Designing a nanobody against a DUF3081 domain-containing protein

The target is a DUF3081 domain-containing protein from a BD1-7 clade bacterium: MDSRIDIKQALRVYNKVITHGTKHTGDLGHDYTLAGLTAWSDADGYTLMLEDKDAKLTVYFHNKYNVDFHNNFALDQFLEHMDKIDKTDF

The starting nanobody, numbered sequentially rather than by an antibody scheme: QVQLVETGGGLVQPGGSLRLSCTASGFSVSKSVMTWYRQAPGKQRELVAVIVVLVGWINYTDSVRGRFTISRDNTKNMVYLQMNSLKPEDTAVYYCNVLDTDSWGQGTQVTVSS

Predicted starting complex, target first:
């Protein structure tokens, strides 16, 4: 279990990115980028993704999540990035 | 000022249904992460359901999944909770809110008892 992920914060940050971010539409769908953090969802709406250069957070149906990162420094950087966006008014 | 008014609670028998309504003012539901929480006597307030309205992503606590449905009406600035197959364990005061705000309404009492 990864206790370092605050799912409520992740949802706040996700919503901020899709509300204030720059939309990009490609062949694979839409994503939004705000201050280096990218947000998208899958086609059926069950999965939310937040990704920067250091890590990718995936929030699943049934209150589960996964975080892909190379090492603890990368995870630290990703969490700091989410916290910075969470505390910034756009 | 942000305001949230919950209605639709009541007394029902086990297996019954209720539909809760949340009227929001002072902000737009359509751009918000909207939630339902509940608080049973002697327990902490717990998250029941959440919707990221702009994309329609919805999630529930495990104990209500398949029985409760969150929805919204952006035109009326309202959020709903349809509660089916109610159990005594669902007895609580139900609150709607924007995720992680301290602005709580009075809540609406749901009592499931034979």
């Amino acid at each position: 279990m990864d206790s370092r992920i605050d799912i409520k914060q992740a949802l706040r940050v996700y919503n901020k990115v899709i509300t204030h971010g720059t939309k990009h539409t490609g062949d694979l769908g839409h994503d939004y980028t705000l201050a280096g953090l990218t947000a998208w969802s899958d086609a059926d709406g069950y999965t939310l993704m937040l990704e920067d250069k250091d890590a990718k957070l995936t929030v699943y149906f049934h209150n589960k999540y996964n975080v892909d990162f190379h090492n603890n420094f990368a995870l630290d950087q990703f969490l700091e990035h989410m916290d910075k966006i969470d505390k910034t008014d756009f | 000022q942000v305001q949230l008014v919950e209605t639709g609670g009541g007394l029902v028998q086990p297996g019954g249904s209720l539909r809760l309504s949340c009227t929001a003012s002072g902000f737009s539901v359509s751009k918000s992460v909207m939630t339902w929480y509940r608080q049973a006597p002697g327990k902490q307030r717990e998250l029941v359901a959440v919707i990221v309205v702009l994309v329609g992503w919805i999630n529930y606590t495990d104990s209500v999944r398949g029985r409760f449905t969150i929805s919204r009406d952006n035109t009326k600035n309202m959020v709903y909770l349809q509660m089916n197959s109610l159990k005594p364990e669902d007895t609580a005061v139900y609150y709607c809110n924007v995720l992680d705000t301290d602005s709580w309404g009075q809540g609406t009492q749901v009592t499931v008892s034979s």

None of these binders has been made or tested, and all structures and binding effects are predictions.

1. Problem: Is the variant with binder substitutions Ser32 to Glu and Val33 to Ile in CDR1, and Val55 to Phe in CDR2, a predicted downgrade from the starting design? Solution: Yes, a large one. It has no reliable modelled placement on the target. In the starting design, Val33 rests against the target's helical Asn15, Ser32 grazes the same residue, and Val55 lightly meets target Tyr14, Ile18 and Leu48. All three replacements are larger, so crowding is possible.

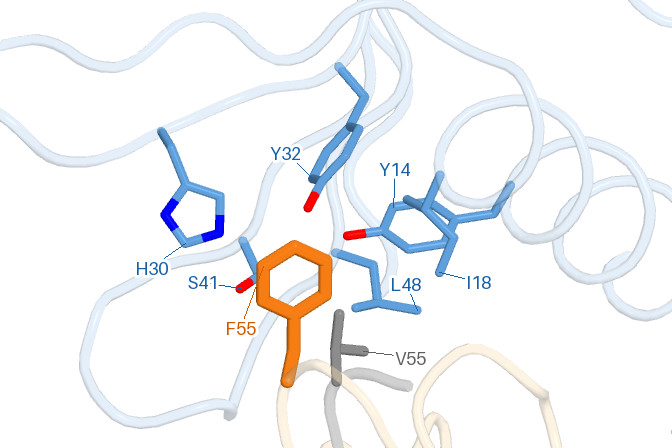
Val55 to Phe near target Tyr14, Ile18 and Leu48, with the old side chain gray, the new one orange and target residues blue. The close-ups each come from a single predicted structure, whose polar contacts are dashed; the discussion ignores those that don't recur across predictions.

2. Problem: Are Ser32 to Asn, Leu54 to Phe and Val55 to Leu together favourable for predicted binding? Solution: No, unfavourable. Asn32 still only brushes target Asn15. In CDR2, Phe54 keeps leucine's contacts with target Ile18 and Thr19 and adds Tyr32, while Leu55 settles against target Tyr14. The binder's Trp57 gains contact and a backbone hydrogen bond with target Gly45 but leaves Val59. These mostly added contacts do not explain the decline.

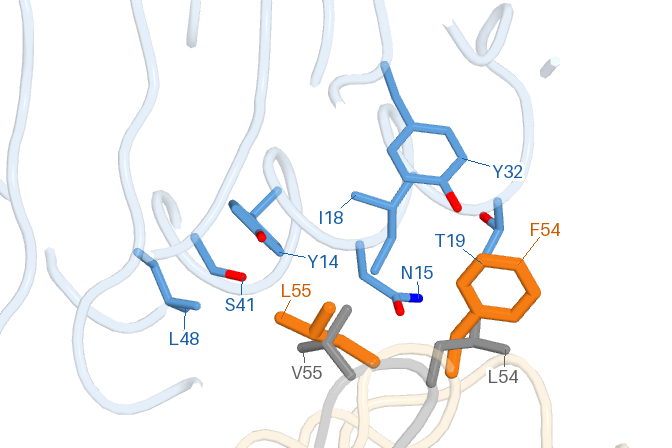
Leu54 to Phe and Val55 to Leu near target Tyr14, Ile18, Thr19 and Tyr32.

3. Problem: Is the variant with Val33 to Ile, Val55 to Thr and, in CDR3, Leu99 to Ala a stronger predicted binder than the best design so far? Solution: No, much weaker. Its position on the target is uncertain. Leu99 lies against target Lys8, Leu11 and Arg12, which alanine would struggle to reach, and threonine brings a hydroxyl near the target's hydrophobic Ile18 and Leu48. Neither can be singled out, nor can Ile33.

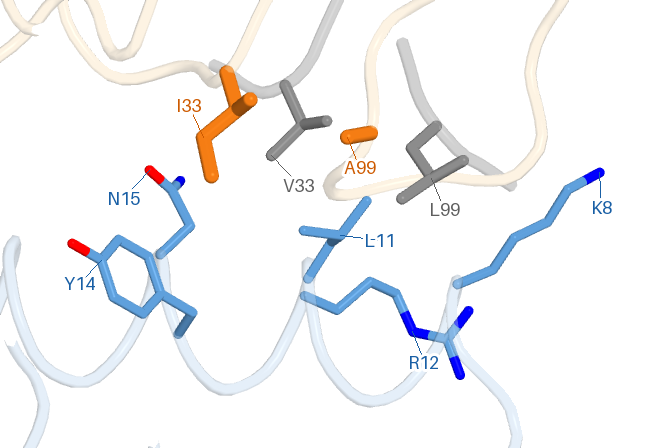
Leu99 to Ala and Val33 to Ile near target Lys8, Leu11, Arg12 and Asn15.

4. Problem: Should the variant with Val55 to Arg, Trp57 to Leu and Asp100 to Tyr be considered a predicted downgrade? Solution: Yes, a severe one. No dependable complex emerges. Trp57 in CDR2 sits among target Leu11, Tyr46, Leu48 and Val59 and hydrogen-bonds to the Tyr46 backbone, while Asp100 in CDR3 forms a salt bridge with target Arg12. Leucine cannot make that side-chain hydrogen bond, tyrosine lacks the charge, and arginine puts a charge beside hydrophobic residues.

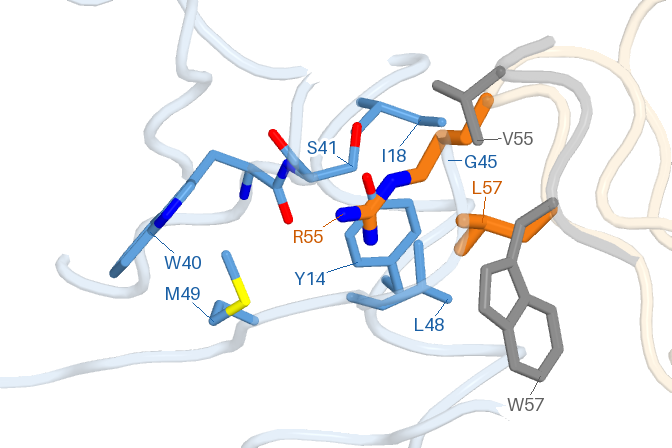
Trp57 to Leu and Val55 to Arg, laid onto the earlier design's pose, near target Tyr14, Ile18, Gly45 and Leu48.

5. Problem: Is combining Ser32 to Phe, Val55 to Ile and Asp100 to Gly a favourable change for predicted binding? Solution: No, highly unfavourable. The binding geometry is left in doubt. Glycine removes the salt bridge to target Arg12 and may loosen CDR3. The other substitutions add bulk where contact is light, beside target Asn15 and Tyr14, and could also contribute.

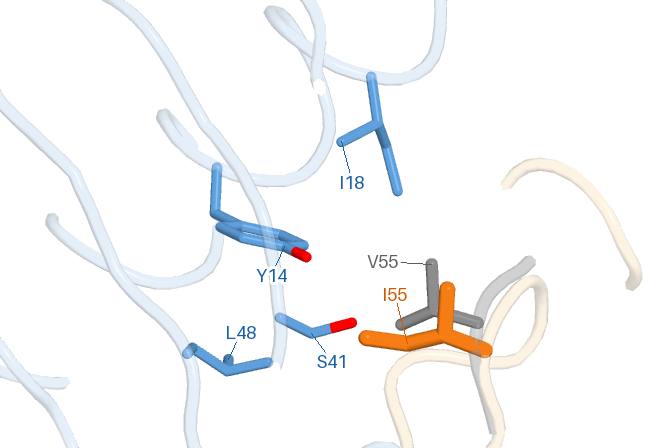
Val55 to Ile near target Tyr14, Ile18, Ser41 and Leu48.

6. Problem: Do Ser32 to His and, in CDR2, Ile58 to Trp and Asn59 to Gln give a stronger predicted binder? Solution: No, a far weaker one, without a trustworthy placement. Asn59 hydrogen-bonds to the backbone of target His62 and to Asn63, both in a loop, and the longer glutamine may miss that geometry. Ile58 only skims target Phe61, and Ser32 target Asn15, so there may be little for larger rings to gain.

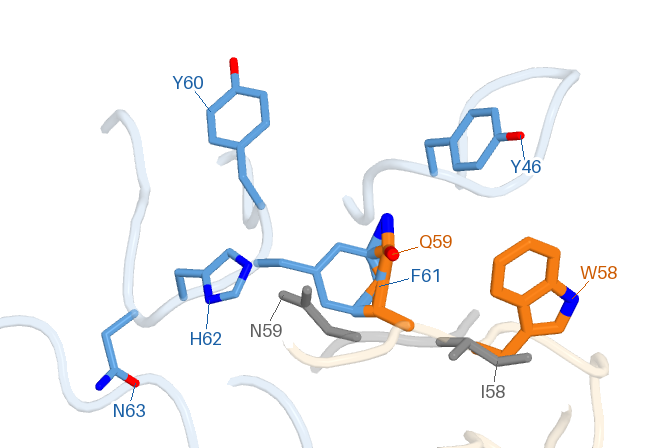
Asn59 to Gln and Ile58 to Trp near target Phe61, His62 and Asn63.

7. Problem: Is the variant with Trp57 to Tyr, Asn59 to Tyr and Leu99 to Asp a predicted downgrade from the best design so far? Solution: No, an upgrade, and all three substitutions carry forward. Tyr57 keeps tryptophan's hydrophobic neighbours, adds target Tyr60, and hydrogen-bonds to that residue's backbone instead of Tyr46's. Tyr59 trades asparagine's hydrogen bonds for packing against target Asn63. Asp99 gives up leucine's packing and only grazes target Arg12 and Asn15, though its charge may suit this basic patch. Target Lys8 now meets the binder's Thr35, Leu47 and Asp100 and loses its hydrogen bond to Tyr37, while binder Val52 shifts from target Tyr14 to Leu11. The credit belongs to the set.

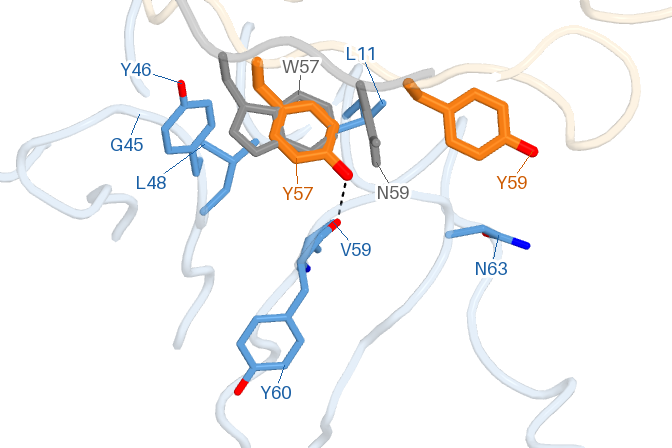
Trp57 to Tyr and Asn59 to Tyr near target Leu11, Tyr46, Leu48, Val59, Tyr60 and Asn63.

8. Problem: Are Ser32 to Thr, Tyr59 to Gln and Asp100 to Tyr favourable for predicted binding? Solution: No, strongly unfavourable. Thr32 remains marginal at target Asn15, and Gln59 finds a hydrogen bond to the target's Tyr60 backbone while touching Phe61 and Asn63. Tyr100 still lies against target Lys8 and Arg12, but aspartate's salt bridges to both are gone. Binder Thr35 and Leu47 also let go of Lys8. A plausible reading is that packing cannot replace charge pairing here.

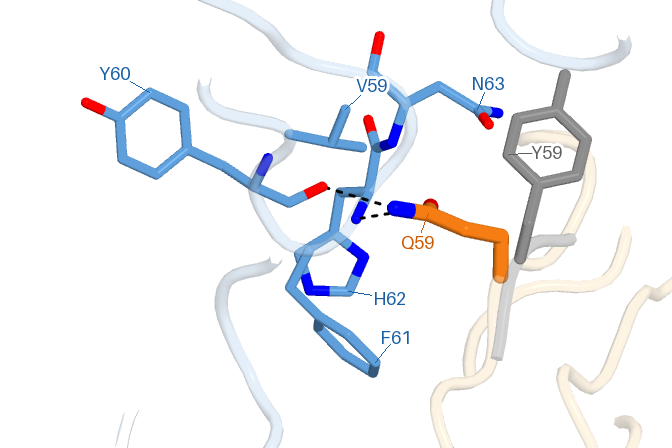
Tyr59 to Gln near target Tyr60, Phe61 and Asn63.

9. Problem: Is the variant with Lys31 to Arg in CDR1, Tyr57 to Asp and Asp100 to Glu a stronger predicted binder? Solution: No, far weaker. It cannot be placed with any assurance. Aspartate replaces the ring nestled among target Leu11, Tyr46 and Leu48 with a small charged group, a likely poor fit. Glu100 keeps the charge but lengthens its reach, and Lys31 bonds to target Asn15 through its backbone, which arginine retains. These milder substitutions cannot be judged separately.

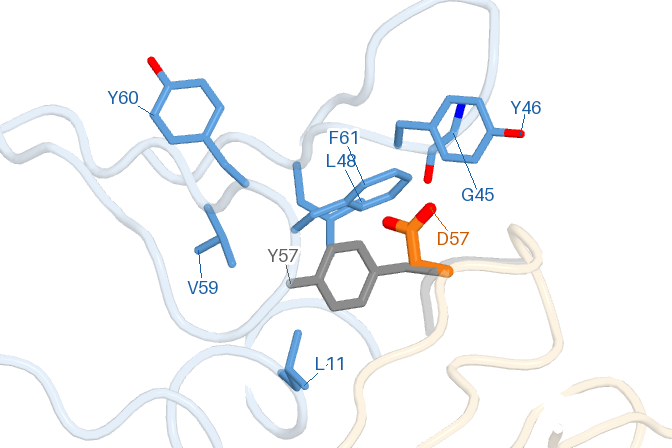
Tyr57 to Asp, laid onto the earlier design's pose, near target Leu11, Tyr46, Leu48, Val59 and Tyr60.

10. Problem: Should the variant with Lys31 to Thr, Ser32 to Arg and Val33 to Leu be considered a predicted downgrade? Solution: No, an upgrade, and it becomes the best design so far. Thr31 preserves the backbone hydrogen bond to target Asn15, and Arg32, like serine, hardly meets that residue. Leu33 extends beyond Asn15 to target Leu11 and Arg12. Binder Tyr37 regains its hydrogen bond to target Lys8, and Val52 its contact with target Tyr14. Leucine's longer reach along the helix is a reasonable explanation, though it is not tested alone.

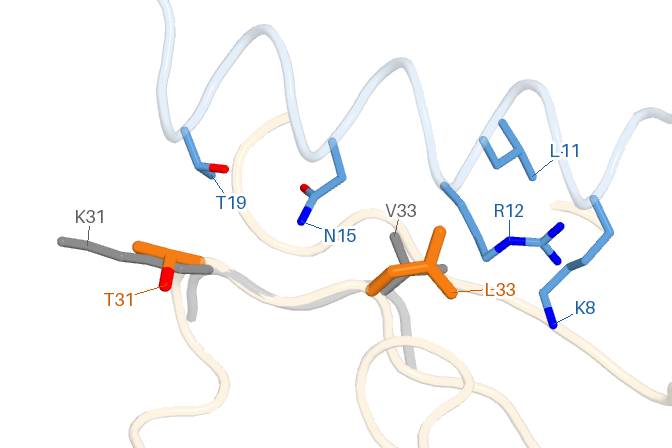
Val33 to Leu and Lys31 to Thr near target Leu11, Arg12, Asn15 and Thr19.

11. Problem: Is combining Thr35 to Val in CDR1, Tyr59 to Met and Asp100 to Asn favourable for predicted binding? Solution: No, very unfavourable. No convincing binding arrangement is found. Valine lacks the hydroxyl that lets Thr35 hydrogen-bond to target Lys8, and asparagine lacks the charge that pairs with Lys8 and Arg12. Both keep roughly the old shape, hinting that polar chemistry matters. However, Met59 also removes a ring that now lies against target Ile7, Leu11 and Asn63.

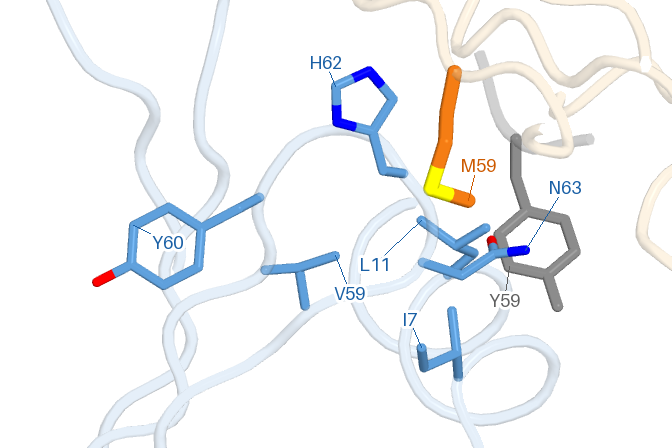
Tyr59 to Met near target Ile7, Leu11 and Asn63.

12. Problem: Do Leu54 to Phe, Tyr57 to Met and Asp100 to Tyr give a stronger predicted binder than the best design so far? Solution: No, a much weaker one, whose orientation is unresolved. Methionine is hydrophobic but lacks tyrosine's flat ring and the hydroxyl available to the target's Tyr60 backbone. Tyr100 again forfeits the salt bridges, and Phe54 adds bulk beside target Ile18. Any of these could contribute.

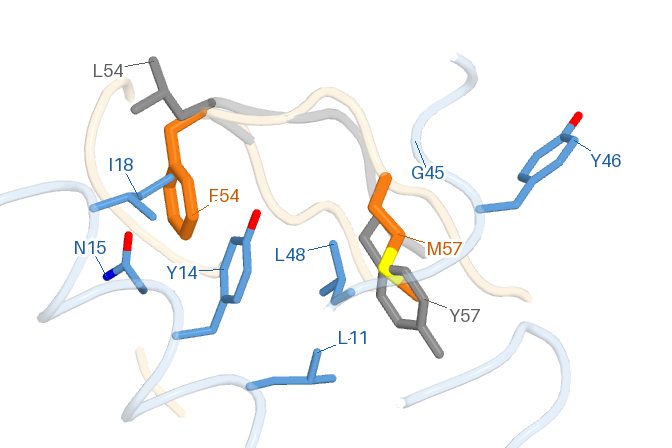
Tyr57 to Met and Leu54 to Phe near target Leu11, Ile18, Tyr46 and Leu48.

13. Problem: Is the variant with Arg32 to Gln, Leu54 to Val and Tyr59 to Thr a predicted downgrade? Solution: Yes, a downgrade. Gln32 stays peripheral at target Asn15, and Val54 still touches target Ile18. Thr59 gains a hydrogen bond to target Asn63 but no longer reaches Ile7 or Leu11. The binder's framework residues Asp62 and Arg65 also lose their hydrogen bonds to Asn63. The new bond apparently does not repay those losses.

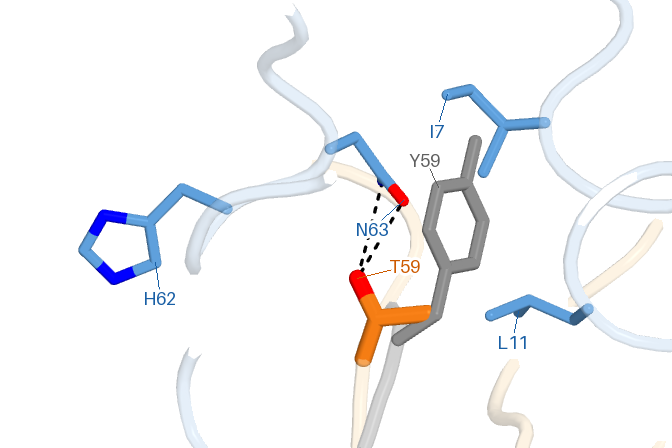
Tyr59 to Thr near target Ile7, Leu11 and Asn63.

14. Problem: Are Leu33 to Asn, Gly56 to Ser in CDR2 and Asp100 to Gly favourable for predicted binding? Solution: No, deeply unfavourable. The prediction settles on no credible complex. Asparagine puts a polar group where Leu33 meets target Leu11, and Gly100 abandons the salt bridges on the same helix. Gly56 only brushes target Gly45, but serine might restrict the bend of CDR2.

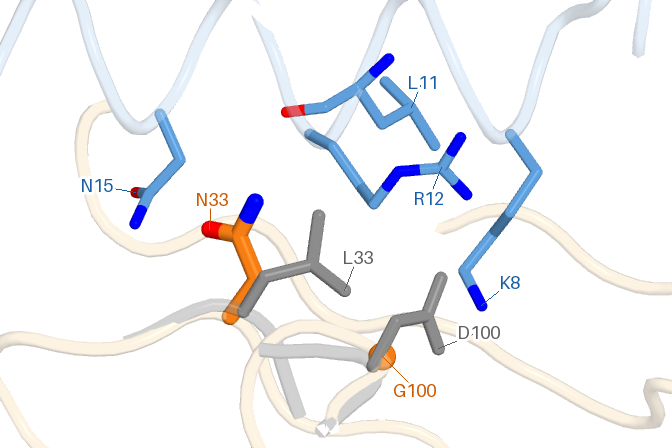
Leu33 to Asn and Asp100 to Gly, laid onto the earlier design's pose, near target Lys8, Leu11, Arg12 and Asn15.

15. Problem: Is the variant with Leu33 to Met, Val50 to Asp in CDR2 and Leu54 to Phe a stronger predicted binder? Solution: No, far weaker. Where it would sit is unclear. Val50 lies against target Lys8 and Leu11. Aspartate might seem a good partner for the lysine, but burying its charge beside leucine is probably costly. Met33 and Phe54 reshape other contacts along the helix and may share the blame.

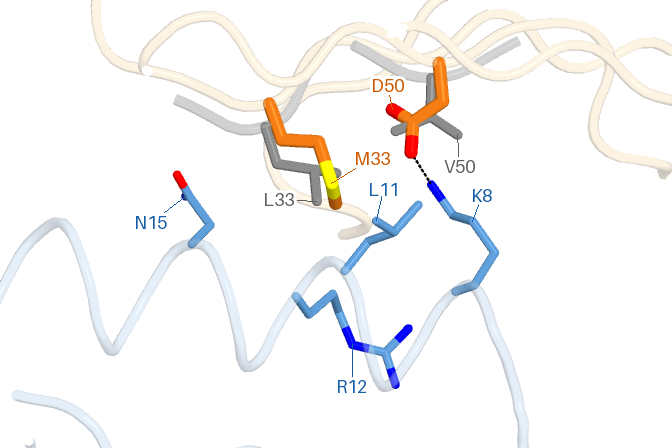
Leu33 to Met and Val50 to Asp near target Lys8, Leu11, Arg12 and Asn15.

16. Problem: Should the variant with Val50 to Glu, Tyr57 to Phe and Asp99 to Leu be considered a predicted downgrade? Solution: Yes, a major one. Its modelled placement is unreliable. Glu50 again brings an acid beside target Leu11, and Phe57 keeps the ring but drops the hydroxyl. Leu99 restores the starting residue where aspartate only skims target Asn15, removing a negative charge near the basic patch.

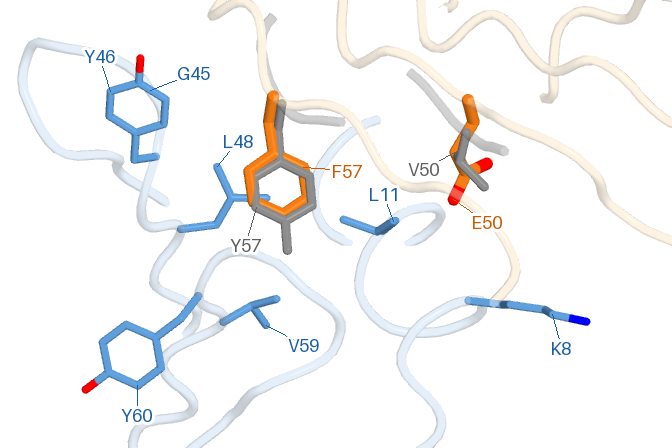
Tyr57 to Phe and Val50 to Glu near target Lys8, Leu11, Tyr46 and Tyr60.

17. Problem: Is combining Leu33 to Met, Tyr57 to Phe and Asp100 to Thr a favourable change for predicted binding? Solution: No, highly unfavourable. No well-defined complex results. Met33 is more flexible than the leucine lying along the target helix, Phe57 has no hydroxyl for the target's Tyr60 backbone, and Thr100 cannot form salt bridges with target Lys8 and Arg12. The polar losses may add up, but their shares are unknown.

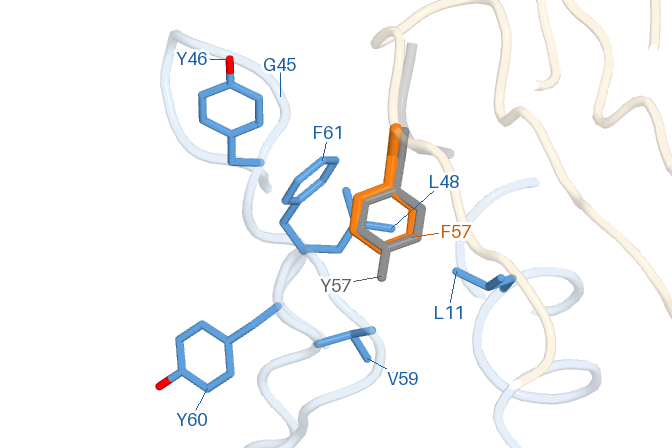
Tyr57 to Phe near target Leu11, Tyr46, Leu48, Val59 and Tyr60.

The best design overall is variant 10, which carries Thr31, Arg32, Leu33, Tyr57, Tyr59 and Asp99. Its interface is confidently modelled, and it is predicted to be far better than the start.

Its sequence: QVQLVETGGGLVQPGGSLRLSCTASGFSVSTRLMTWYRQAPGKQRELVAVIVVLVGYIYYTDSVRGRFTISRDNTKNMVYLQMNSLKPEDTAVYYCNVDDTDSWGQGTQVTVSS

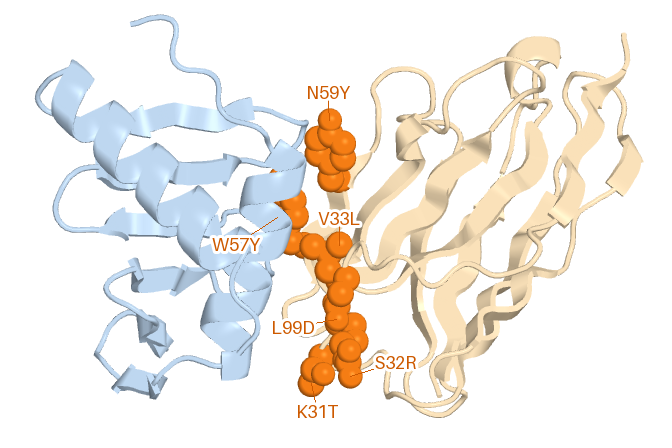
The final complex, with the target pale blue, the binder pale orange and side chains that differ from the start as orange spheres.

Because substitutions always come in groups, the preferences at single positions are inferences. Around the target's Lys8 and Arg12, the predictions favour Asp100 for salt bridges, with Thr35 and Tyr37 hydrogen-bonding to Lys8. Along the rest of that helix, they favour medium-sized aliphatic side chains: Leu33, Val50 and Val52 against target Leu11, Val55 against Tyr14 and Leu54 against Ile18. Binder position 31 holds target Asn15 through its backbone.

At binder position 57, the predictions favour an aromatic ring that can also donate a hydrogen bond, seated among target Leu11, Tyr46, Leu48 and Val59. At position 59 they favour tyrosine, spanning target Ile7, Leu11 and Asn63, while the binder's framework Tyr60, Asp62 and Arg65 hydrogen-bond to Asn63.

The changes to avoid, judging by the variants predicted to fare worse, are replacing Asp100, putting acids at 50 or 57, removing the ring or hydrogen-bond donor at 57, swapping Tyr59 for a non-aromatic residue, and enlarging 54 or 55.